The target is ATP synthase subunit delta from Nitratidesulfovibrio vulgaris.

Target sequence: MTGNIVARRYARALFALGAKSGVGELDKLGSDLAALAGALDAAPELGRIFRNPIITAGEKRNVILKLVEKYGVSATVRNFCLLLADKGRLDCLSDIQAFYGVLLDAEKGVIRGELMTAVELAEAKRAQVKAALEQQAGRKLELTFSVNKDILGGVVLKVGDRVLDASLRAQLGILKDNIKRGE

Starting minibinder sequence: NPPDFSPNSPEYQRLKALVDRFEELEEAGDEAGLSRLYLANRRFIREAMRYYYGPDYDVAIAVDELQ

This is the structural model for those sequences.
């Protein structure tokens, strides 16, 4: 996470406002921010507009209002974006959204994980894996699935900064080592 | 009763033979053969991994059922 102290301050302010109403409001504000940030990511010209100091706050305000209306975001996020326009900070919107997401994950006790398998898991199997891992960890998990044929079999699981390599090759190495010790 | 992989056990002898077979396939570069042998012996391999690494492998054991 790149540090943008201005973006973090705005994200904390919006988060504090939503927290007064509870997790449901926090989720709604997060969804609204994500929609707007996604629109900026999909249209680089919007980022250029918001970074351009010759374009007035009023003009930037008009641009963001069109996006707010298009995505039907809440009045809270609408007013927040107008504040950003007035302060010349619409260029930080994507960073603000990213840090807001970090705050939301921390509030909800969510951890992130990646599961790599040799073959693609069916949707039902992915759901079963997620549920089993959440039950074992006692926490909610945002799990991303990927395929890497090079592991040939087994799984590789990354949760936070920790990696558990249970690939076929890793398992074979472990078993070979234990056989040699017992000889 | 949990499996016993101590030297001279039937489980240890089976595991040794299985590892020898994996090494033959690995030396031959037979990746399809490695995958087939792994799949055919998944439950036995899982028990061996649990014996040697049970607490460290609890997460992997829970996930391995899906392959």
């Amino acid at each position: 996470m790149t540090g943008n102290i201005v973006a973090r301050r705005y994200a904390r302010a919006l988060f504090a406002l939503g927290a007064k109403s509870g997790v449901g409001e926090l989720d709604k504000l997060g969804s609204d921010l994500a929609a707007l940030a996604g629109a900026l990511d999909a249209a680089p010209e919007l980022g250029r507009i918001f970074r351009n100091p010759i374009i007035t706050a009023g003009e930037k305000r008009n641009v963001i209002l069109k996006l707010v209306e298009k995505y039907g975001v809440s009045a809270t996020v609408r007013n927040f974006c107008l504040l950003l326009a007035d302060k010349g900070r619409l260029d930080c919107l994507s960073d603000i959204q990213a840090f807001y997401g970090v705050l939301l994950d921390a509030e909800k006790g969510v951890i992130r994980g990646e599961l790599m398998t040799a073959v693609e898991l069916a949707e039902a199997k992915r759901a079963q894996v997620k549920a089993a891992l959440e039950q074992q960890a006692g926490r909610k998990l945002e799990l991303t699935f990927s395929v890497n044929k090079d592991i040939l079999g087994g799984v590789v699981l990354k949760v936070g900064d920790r990696v558990l390599d249970a690939s076929l090759r890793a398992q074979l190495g472990i078993l070979k080592d234990n056989i040699k010790r017992g000889e | 009763n949990p499996p016993d992989f101590s030297p001279n056990s039937p489980e240890y002898q089976r595991l040794k033979a299985l590892v020898d077979r994996f090494e033959e396939l690995e030396e031959a570069g037979d990746e399809a053969g490695l995958s087939r042998l792994y799949l055919a012996n998944r439950r036995f391999i899982r028990e061996a991994m649990r014996y040697y690494y049970g607490p460290d492998y609890d997460v992997a054991i829970a996930v391995d059922e899906l392959q």

All structures and outcomes described here are computational predictions, not measurements.

## Design 1

Changing the binder's Ser35 to Asp and Tyr57 to Pro is predicted to compromise binding relative to the starting design. In helix 2, Asp35 trades serine's hydrogen bond to the backbone of target Leu152 for a salt bridge with target Arg169. In helix 3, proline gives up tyrosine's packing against target Ala166 and Gln171. The binder also moves on the target, and neither substitution can be blamed alone.

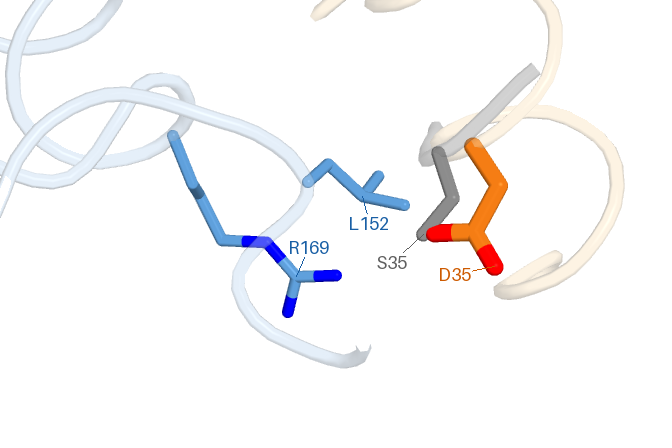
Ser35 to Asp near target Leu152 and Arg169, with the old side chain overlaid in gray, the new one in orange and target residues in blue. Dashes in these pictures mark polar contacts in a single prediction; the discussion ignores those that don't recur across predictions.

## Design 2

The Phe22 to Asn variant is a weaker predicted binder than the starting design. Phe22, in helix 1, rests against target Leu172, whereas the asparagine variant cannot be placed reliably on the target. A small polar amide is probably a poor replacement for a ring covering a hydrophobic side chain.

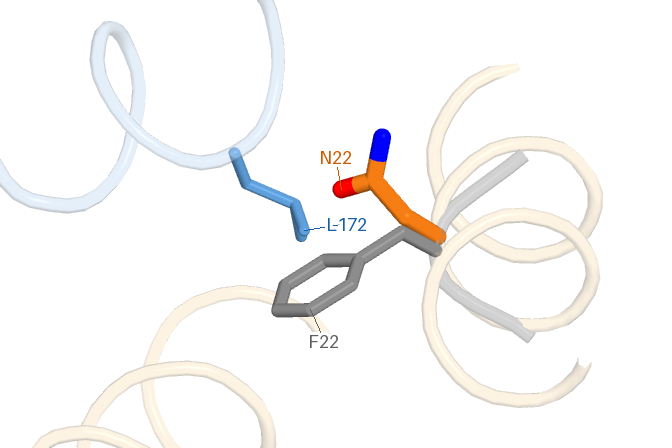
Phe22 to Asn, with target Leu172.

## Design 3

With Ser35 to Asp and Val59 to Leu, the modelled interaction is essentially unaffected. Asp35 again exchanges the backbone hydrogen bond for a salt bridge to target Arg169. As the binder repositions, residue 59 in helix 3 leaves target Leu157 and Leu164 for Leu133 and Val155. One hydrophobic patch may be compensating for the other.

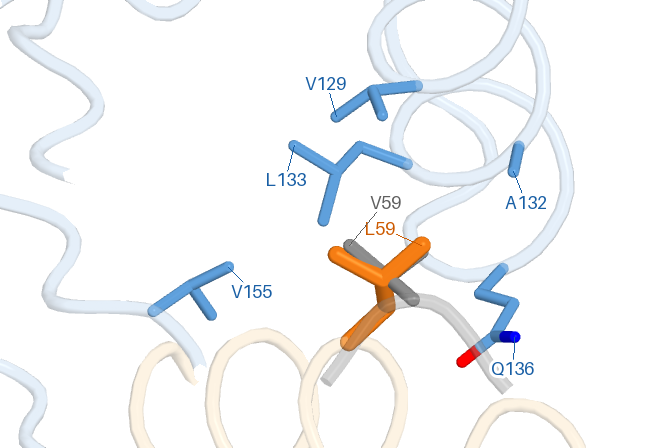
Val59 to Leu, with target Val129, Ala132, Leu133, Gln136 and Val155.

## Design 4

The binder bearing Tyr53 to Phe and Tyr57 to Pro is expected to engage the target about as tightly as the starting design does. Phe53, in helix 2, keeps tyrosine's contact with target Ile174, while Pro57 leaves target Ala166 and Gln171 and only grazes Gln136. The binder settles differently, and new contacts, such as its Leu18 against target Leu172, may offset the losses.

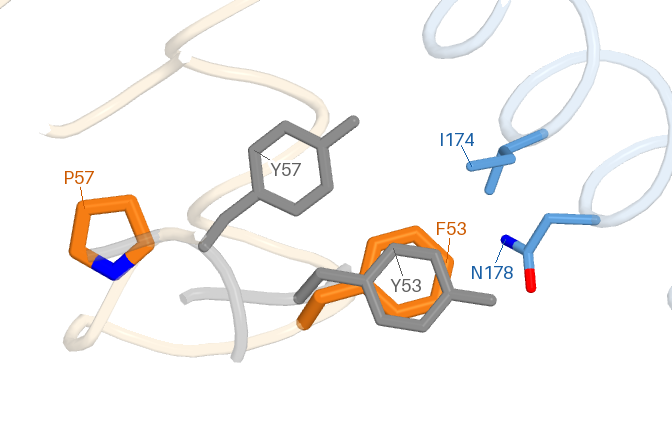
Tyr57 to Pro and Tyr53 to Phe, with target Ile174 and Asn178.

## Design 5

For Asp58 to Leu, the prediction flags a possible loss of affinity. This helix 3 residue lies at the margin of the interface: aspartate brushes target Gln136, and leucine only skims target Ala166 and Gln171. The cost may come from an accompanying displacement, which separates binder Tyr12 from target Ile179 and breaks the salt bridge between binder Glu23 and target Lys176.

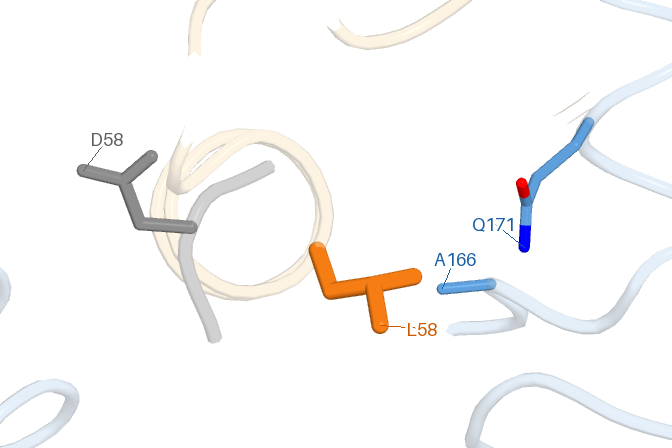
Asp58 to Leu, with target Ala166 and Gln171.

## Design 6

The calculation estimates that Tyr52 to Leu diminishes binding. Tyr52, in helix 2, lies against target Leu175 and Asn178; with leucine, no dependable bound arrangement emerges. Since leucine is also hydrophobic, the site seems to need the reach or flat face of a ring.

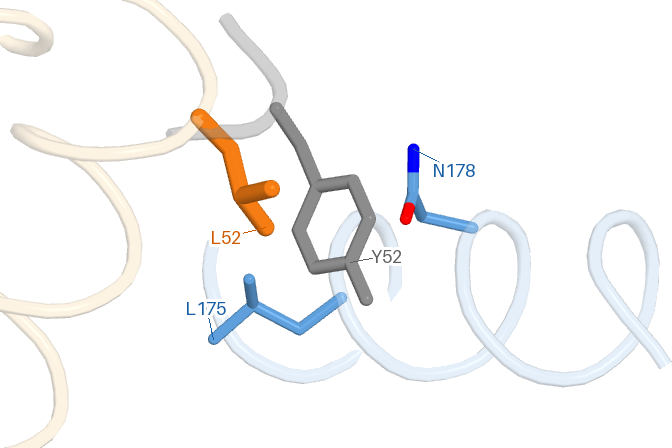
Tyr52 to Leu, with target Leu175 and Asn178.

## Design 7

Together, Ser35 to Arg and Tyr51 to Phe appear to boost predicted binding. Arg35 preserves the hydrogen bond to the backbone of target Leu152 and adds packing against that residue, as its long aliphatic stem allows. Residue 51, also in helix 2, has no persistent target contact in either form. The added packing is a plausible explanation, but neither substitution is tested alone. Both carry forward into the best design so far.

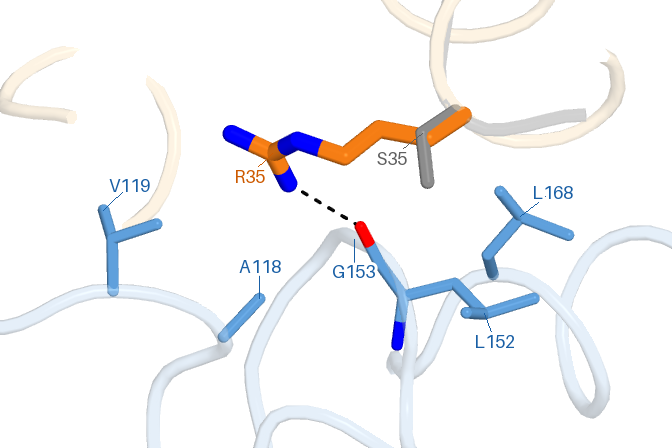
Ser35 to Arg, with target Ala118, Val119, Leu152, Gly153 and Leu168.

## Design 8

Set against the best design so far, the variant with Pro7 to Asn and Leu66 to Val is computed to be a roughly equivalent binder. Asn7, in a loop, stays against target Gly182 and adds a hydrogen bond to its backbone. Val66, in helix 3, keeps target Gln128, loses Val129 and forms a backbone hydrogen bond to target Lys125. Losses elsewhere, including binder Glu23's salt bridge to target Lys176, may cancel these gains.

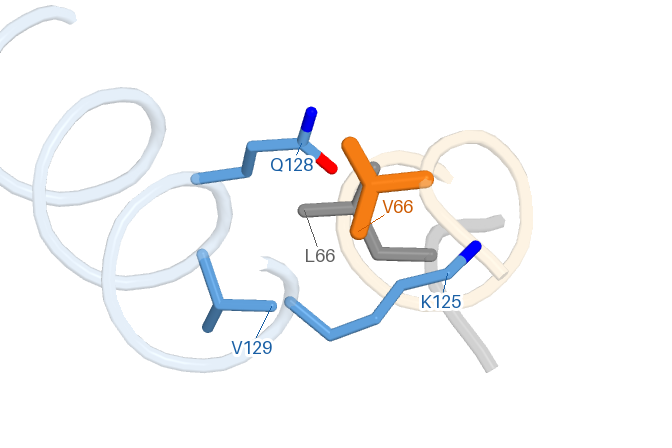
Leu66 to Val, with target Lys125, Gln128 and Val129.

## Design 9

The predicted strength of the interaction is little affected by Tyr38 to Leu. Tyr38, in helix 2, covers target Gly153, Gly154 and Leu168 and hydrogen-bonds to Gln171. In a repositioned binder, leucine keeps target Leu168 and meets Leu152, Arg169 and Leu172. Packing among these leucines apparently makes up for the missing ring and hydroxyl.

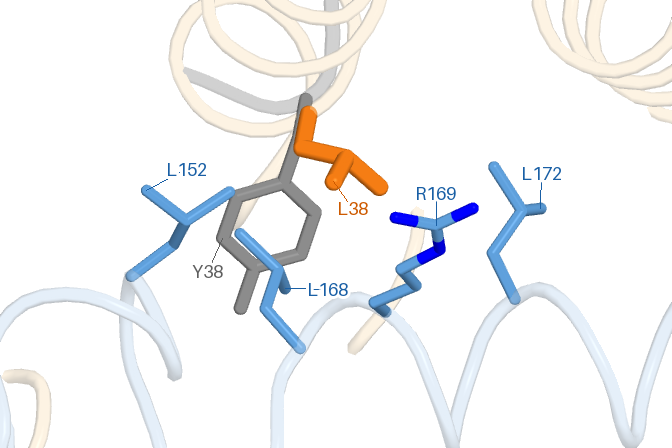
Tyr38 to Leu, with target Leu152, Leu168, Arg169 and Leu172.

## Design 10

The binder bearing Arg35 to Asp and Tyr38 to Leu is predicted to hold the target about as tightly as the best design so far. Asp35 still touches target Leu152 but lacks the backbone hydrogen bond, while Leu38 finds the same partners as in design 9. Comparing these designs suggests that arginine matters little once the binder has shifted this way.

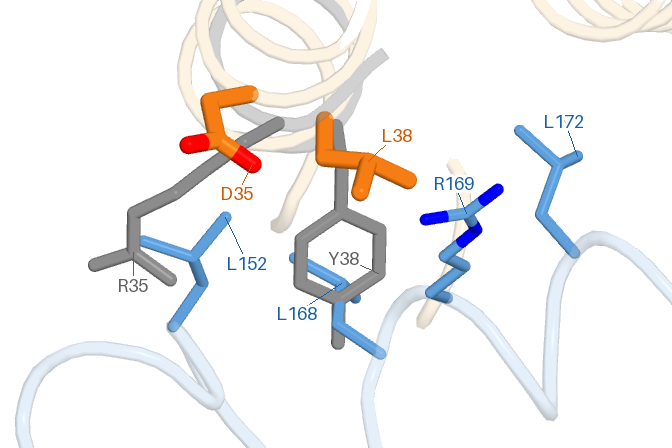
Tyr38 to Leu and Arg35 to Asp, with target Leu152, Leu168, Arg169 and Leu172.

## Design 11

Pairing Tyr38 to Leu with Leu66 to Ala registers as possibly neutral for computed affinity. Leu38 repeats its new contacts, again with the binder displaced. Ala66 gives up target Gln128 and Val129 and makes only glancing contact with Val119 and Leu121. A large side chain at position 66 thus seems dispensable, at least alongside Leu38.

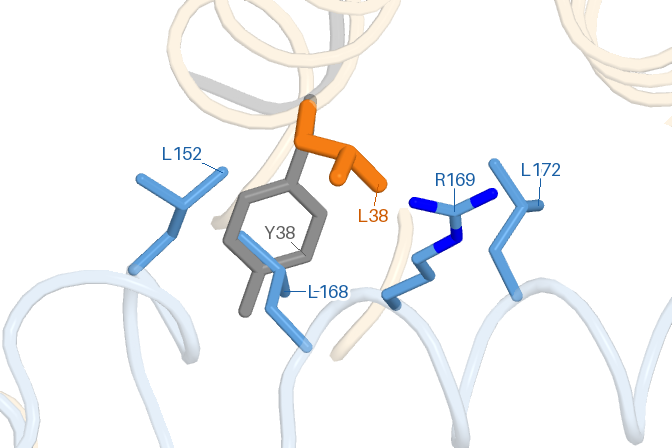
Tyr38 to Leu, with target Leu152, Leu168, Arg169 and Leu172.

## Design 12

Leu66 to Phe is estimated to leave binding about the same. The side chain moves from target Gln128 and Val129 to target loop residues Ala118, Leu152, Gly153 and Gly154. Glycines expose backbone on which a ring can lie, but binder Leu34 loses target Leu152, so packing seems to be redistributed with no net benefit. Design 7 remains the best design so far.

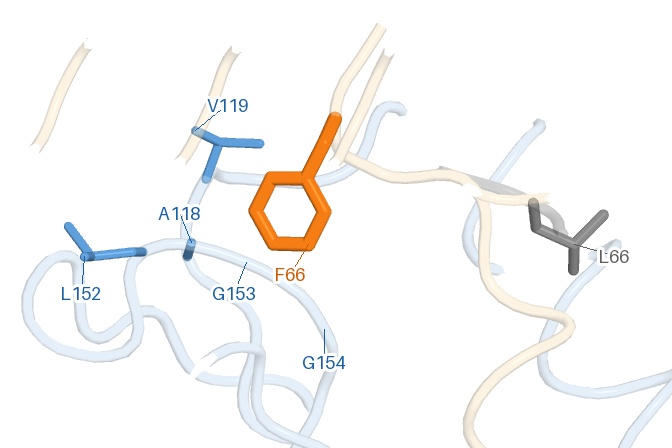
Leu66 to Phe, with target Ala118, Val119, Leu152, Gly153 and Gly154.

## Design 13

In the prediction, Asp58 to Gln appears to weaken binding. Aspartate's faint contact with target Gln136 disappears, and glutamine finds no lasting partner. Binder Val19 and Val63 also lose target Leu172 and Leu133, respectively. Because leucine fares poorly here too, aspartate's charge or shape may help position helix 3, although its direct contacts do not explain the preference.

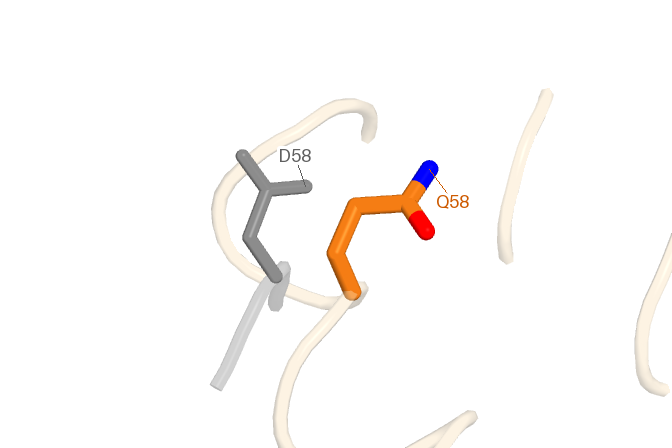
Asp58 to Gln, with no target residue near enough to draw.

## Design 14

The Ala48 to Ser variant is modelled as a weaker binder than the best design so far. In helix 2, either side chain only just reaches target Leu175, so the local contacts offer no explanation. Farther away, binder Asp64 gains a hydrogen bond to the backbone of target Gly154, while binder Val63 loses target Leu133.

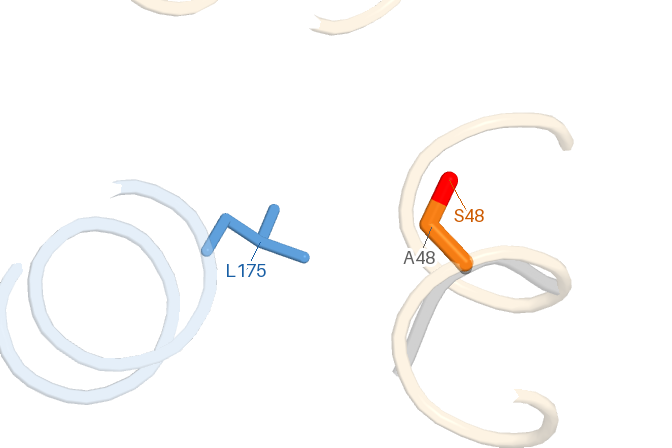
Ala48 to Ser, with target Leu175.

## Design 15

With Tyr38 to Ser and Met49 to Gln, the predicted interaction suffers severely. Tyr38 spans target Gly153, Gly154, Leu168 and Gln171, and Met49, also in helix 2, nestles against target Gln171, Ile174 and Leu175. After substitution, the binder's placement becomes uncertain. Removing so much nonpolar surface probably undermines the interface, though the share due to each change is unknown.

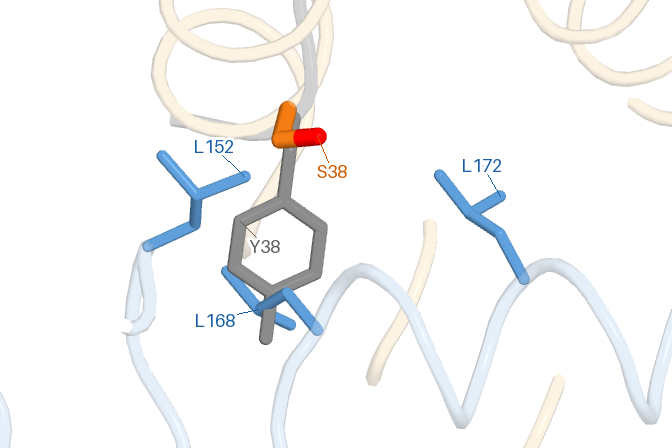
Tyr38 to Ser, with target Leu152, Leu168 and Leu172.

## Design 16

The binder bearing Ala48 to Ser and Tyr53 to Glu is expected to engage the target more tightly than the best design so far. Ser48 sits more firmly against target Leu175 than alanine does, and Glu53 retains tyrosine's contact with target Ile174, presumably through its methylene groups. Binder Gln67 gains packing against target Val119 and Leu121. Since Ser48 alone is unfavorable, Glu53 makes the difference here, though it may depend on the serine. Both substitutions carry forward.

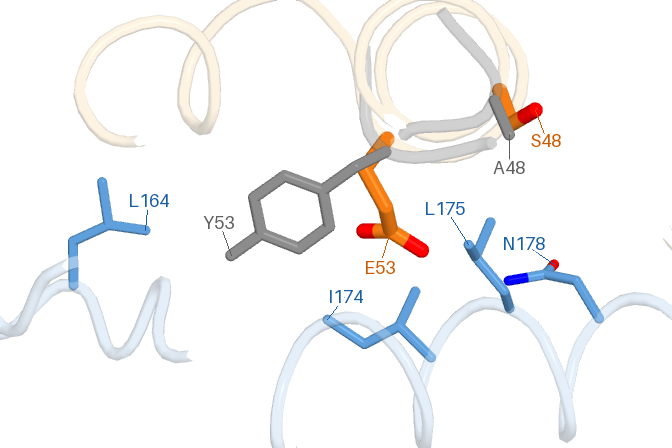
Tyr53 to Glu and Ala48 to Ser, with target Leu164, Ile174, Leu175 and Asn178.

## Design 17

The calculation estimates that Ile61 to Ala strengthens binding. Neither residue makes sustained contact with the target from this helix 3 position, and binder Val19 even loses target Leu172. The contacts therefore do not account for the gain, which might arise within the binder's own fold. Ala61 joins the best design so far.

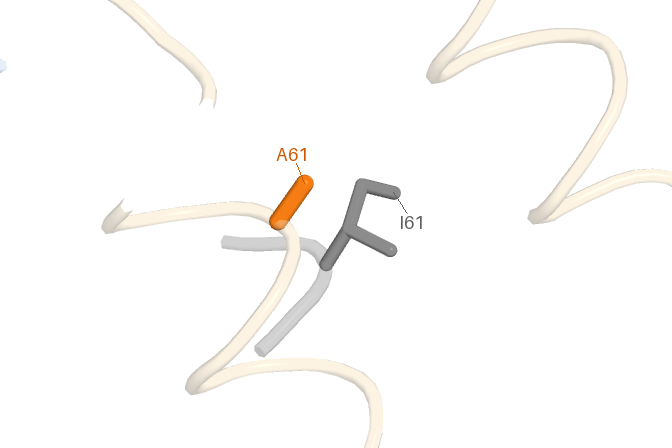
Ile61 to Ala, with no target residue near enough to draw.

## Design 18

Combining Tyr52 to Phe with Ala60 to Ile appears to compromise predicted binding. Phe52 keeps target Leu175 and Asn178. Ile60 presses against target Val155, Leu164 and Ala166, which alanine scarcely reaches, and adds Leu157. However, binder Lys16 loses its salt bridge to target Glu183, and binder Ser48 loses target Leu175. These losses may outweigh the new packing, and neither substitution is kept.

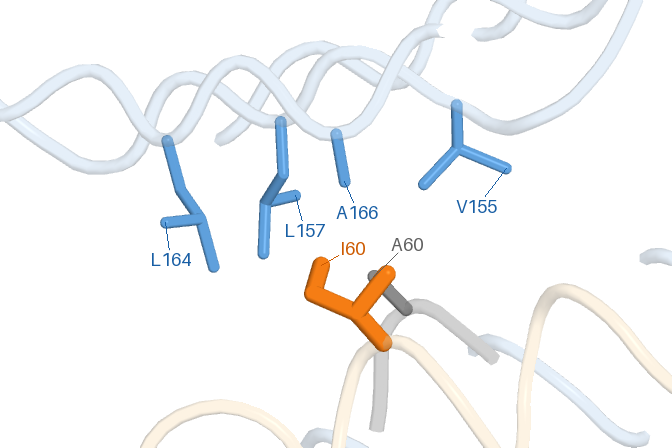
Ala60 to Ile, with target Val155, Leu157, Leu164 and Ala166.

## What the target wants

The best design overall is design 17, which carries Ser35 to Arg, Ala48 to Ser, Tyr51 to Phe, Tyr53 to Glu and Ile61 to Ala. It is predicted to bind far better than the starting design, and its interface is modelled with confidence.

Final sequence: NPPDFSPNSPEYQRLKALVDRFEELEEAGDEAGLRRLYLANRRFIRESMRFYEGPDYDVAAAVDELQ

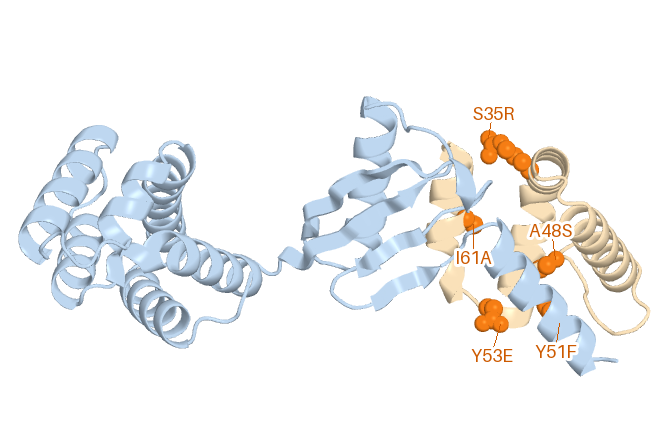
The final complex, with the target in pale blue, the binder in pale orange and the substituted side chains as orange spheres.

The predictions favor a hydrophobic binder face along the target helix bearing Leu168, Leu172, Ile174, Leu175 and Ile179. The binder supplies aliphatic Leu15, Val19 and Met49, aromatic rings at 22 and 52, and tyrosine or leucine at 38. Its Val59 and Val63 cover another patch around target Leu115, Val129 and Leu133.

Complementary charges border this face: binder Lys16 pairs with target Glu183, binder Glu23 with target Lys176, and binder Glu26 and Glu31 with target Arg169. The favored binder also has Arg35 against target Leu152, introduced with Phe51, along with Glu53 accompanying Ser48 and a small Ala61. Position 66 tolerates nonpolar side chains of varied size.

In the binder, the predictions argue against asparagine at 22, leucine at 52, replacing Asp58 with leucine or glutamine, and introducing Ser48 alone. They also disfavor pairing Asp35 with Pro57 or Phe52 with Ile60 and, most strongly, placing polar side chains at 38 and 49 together.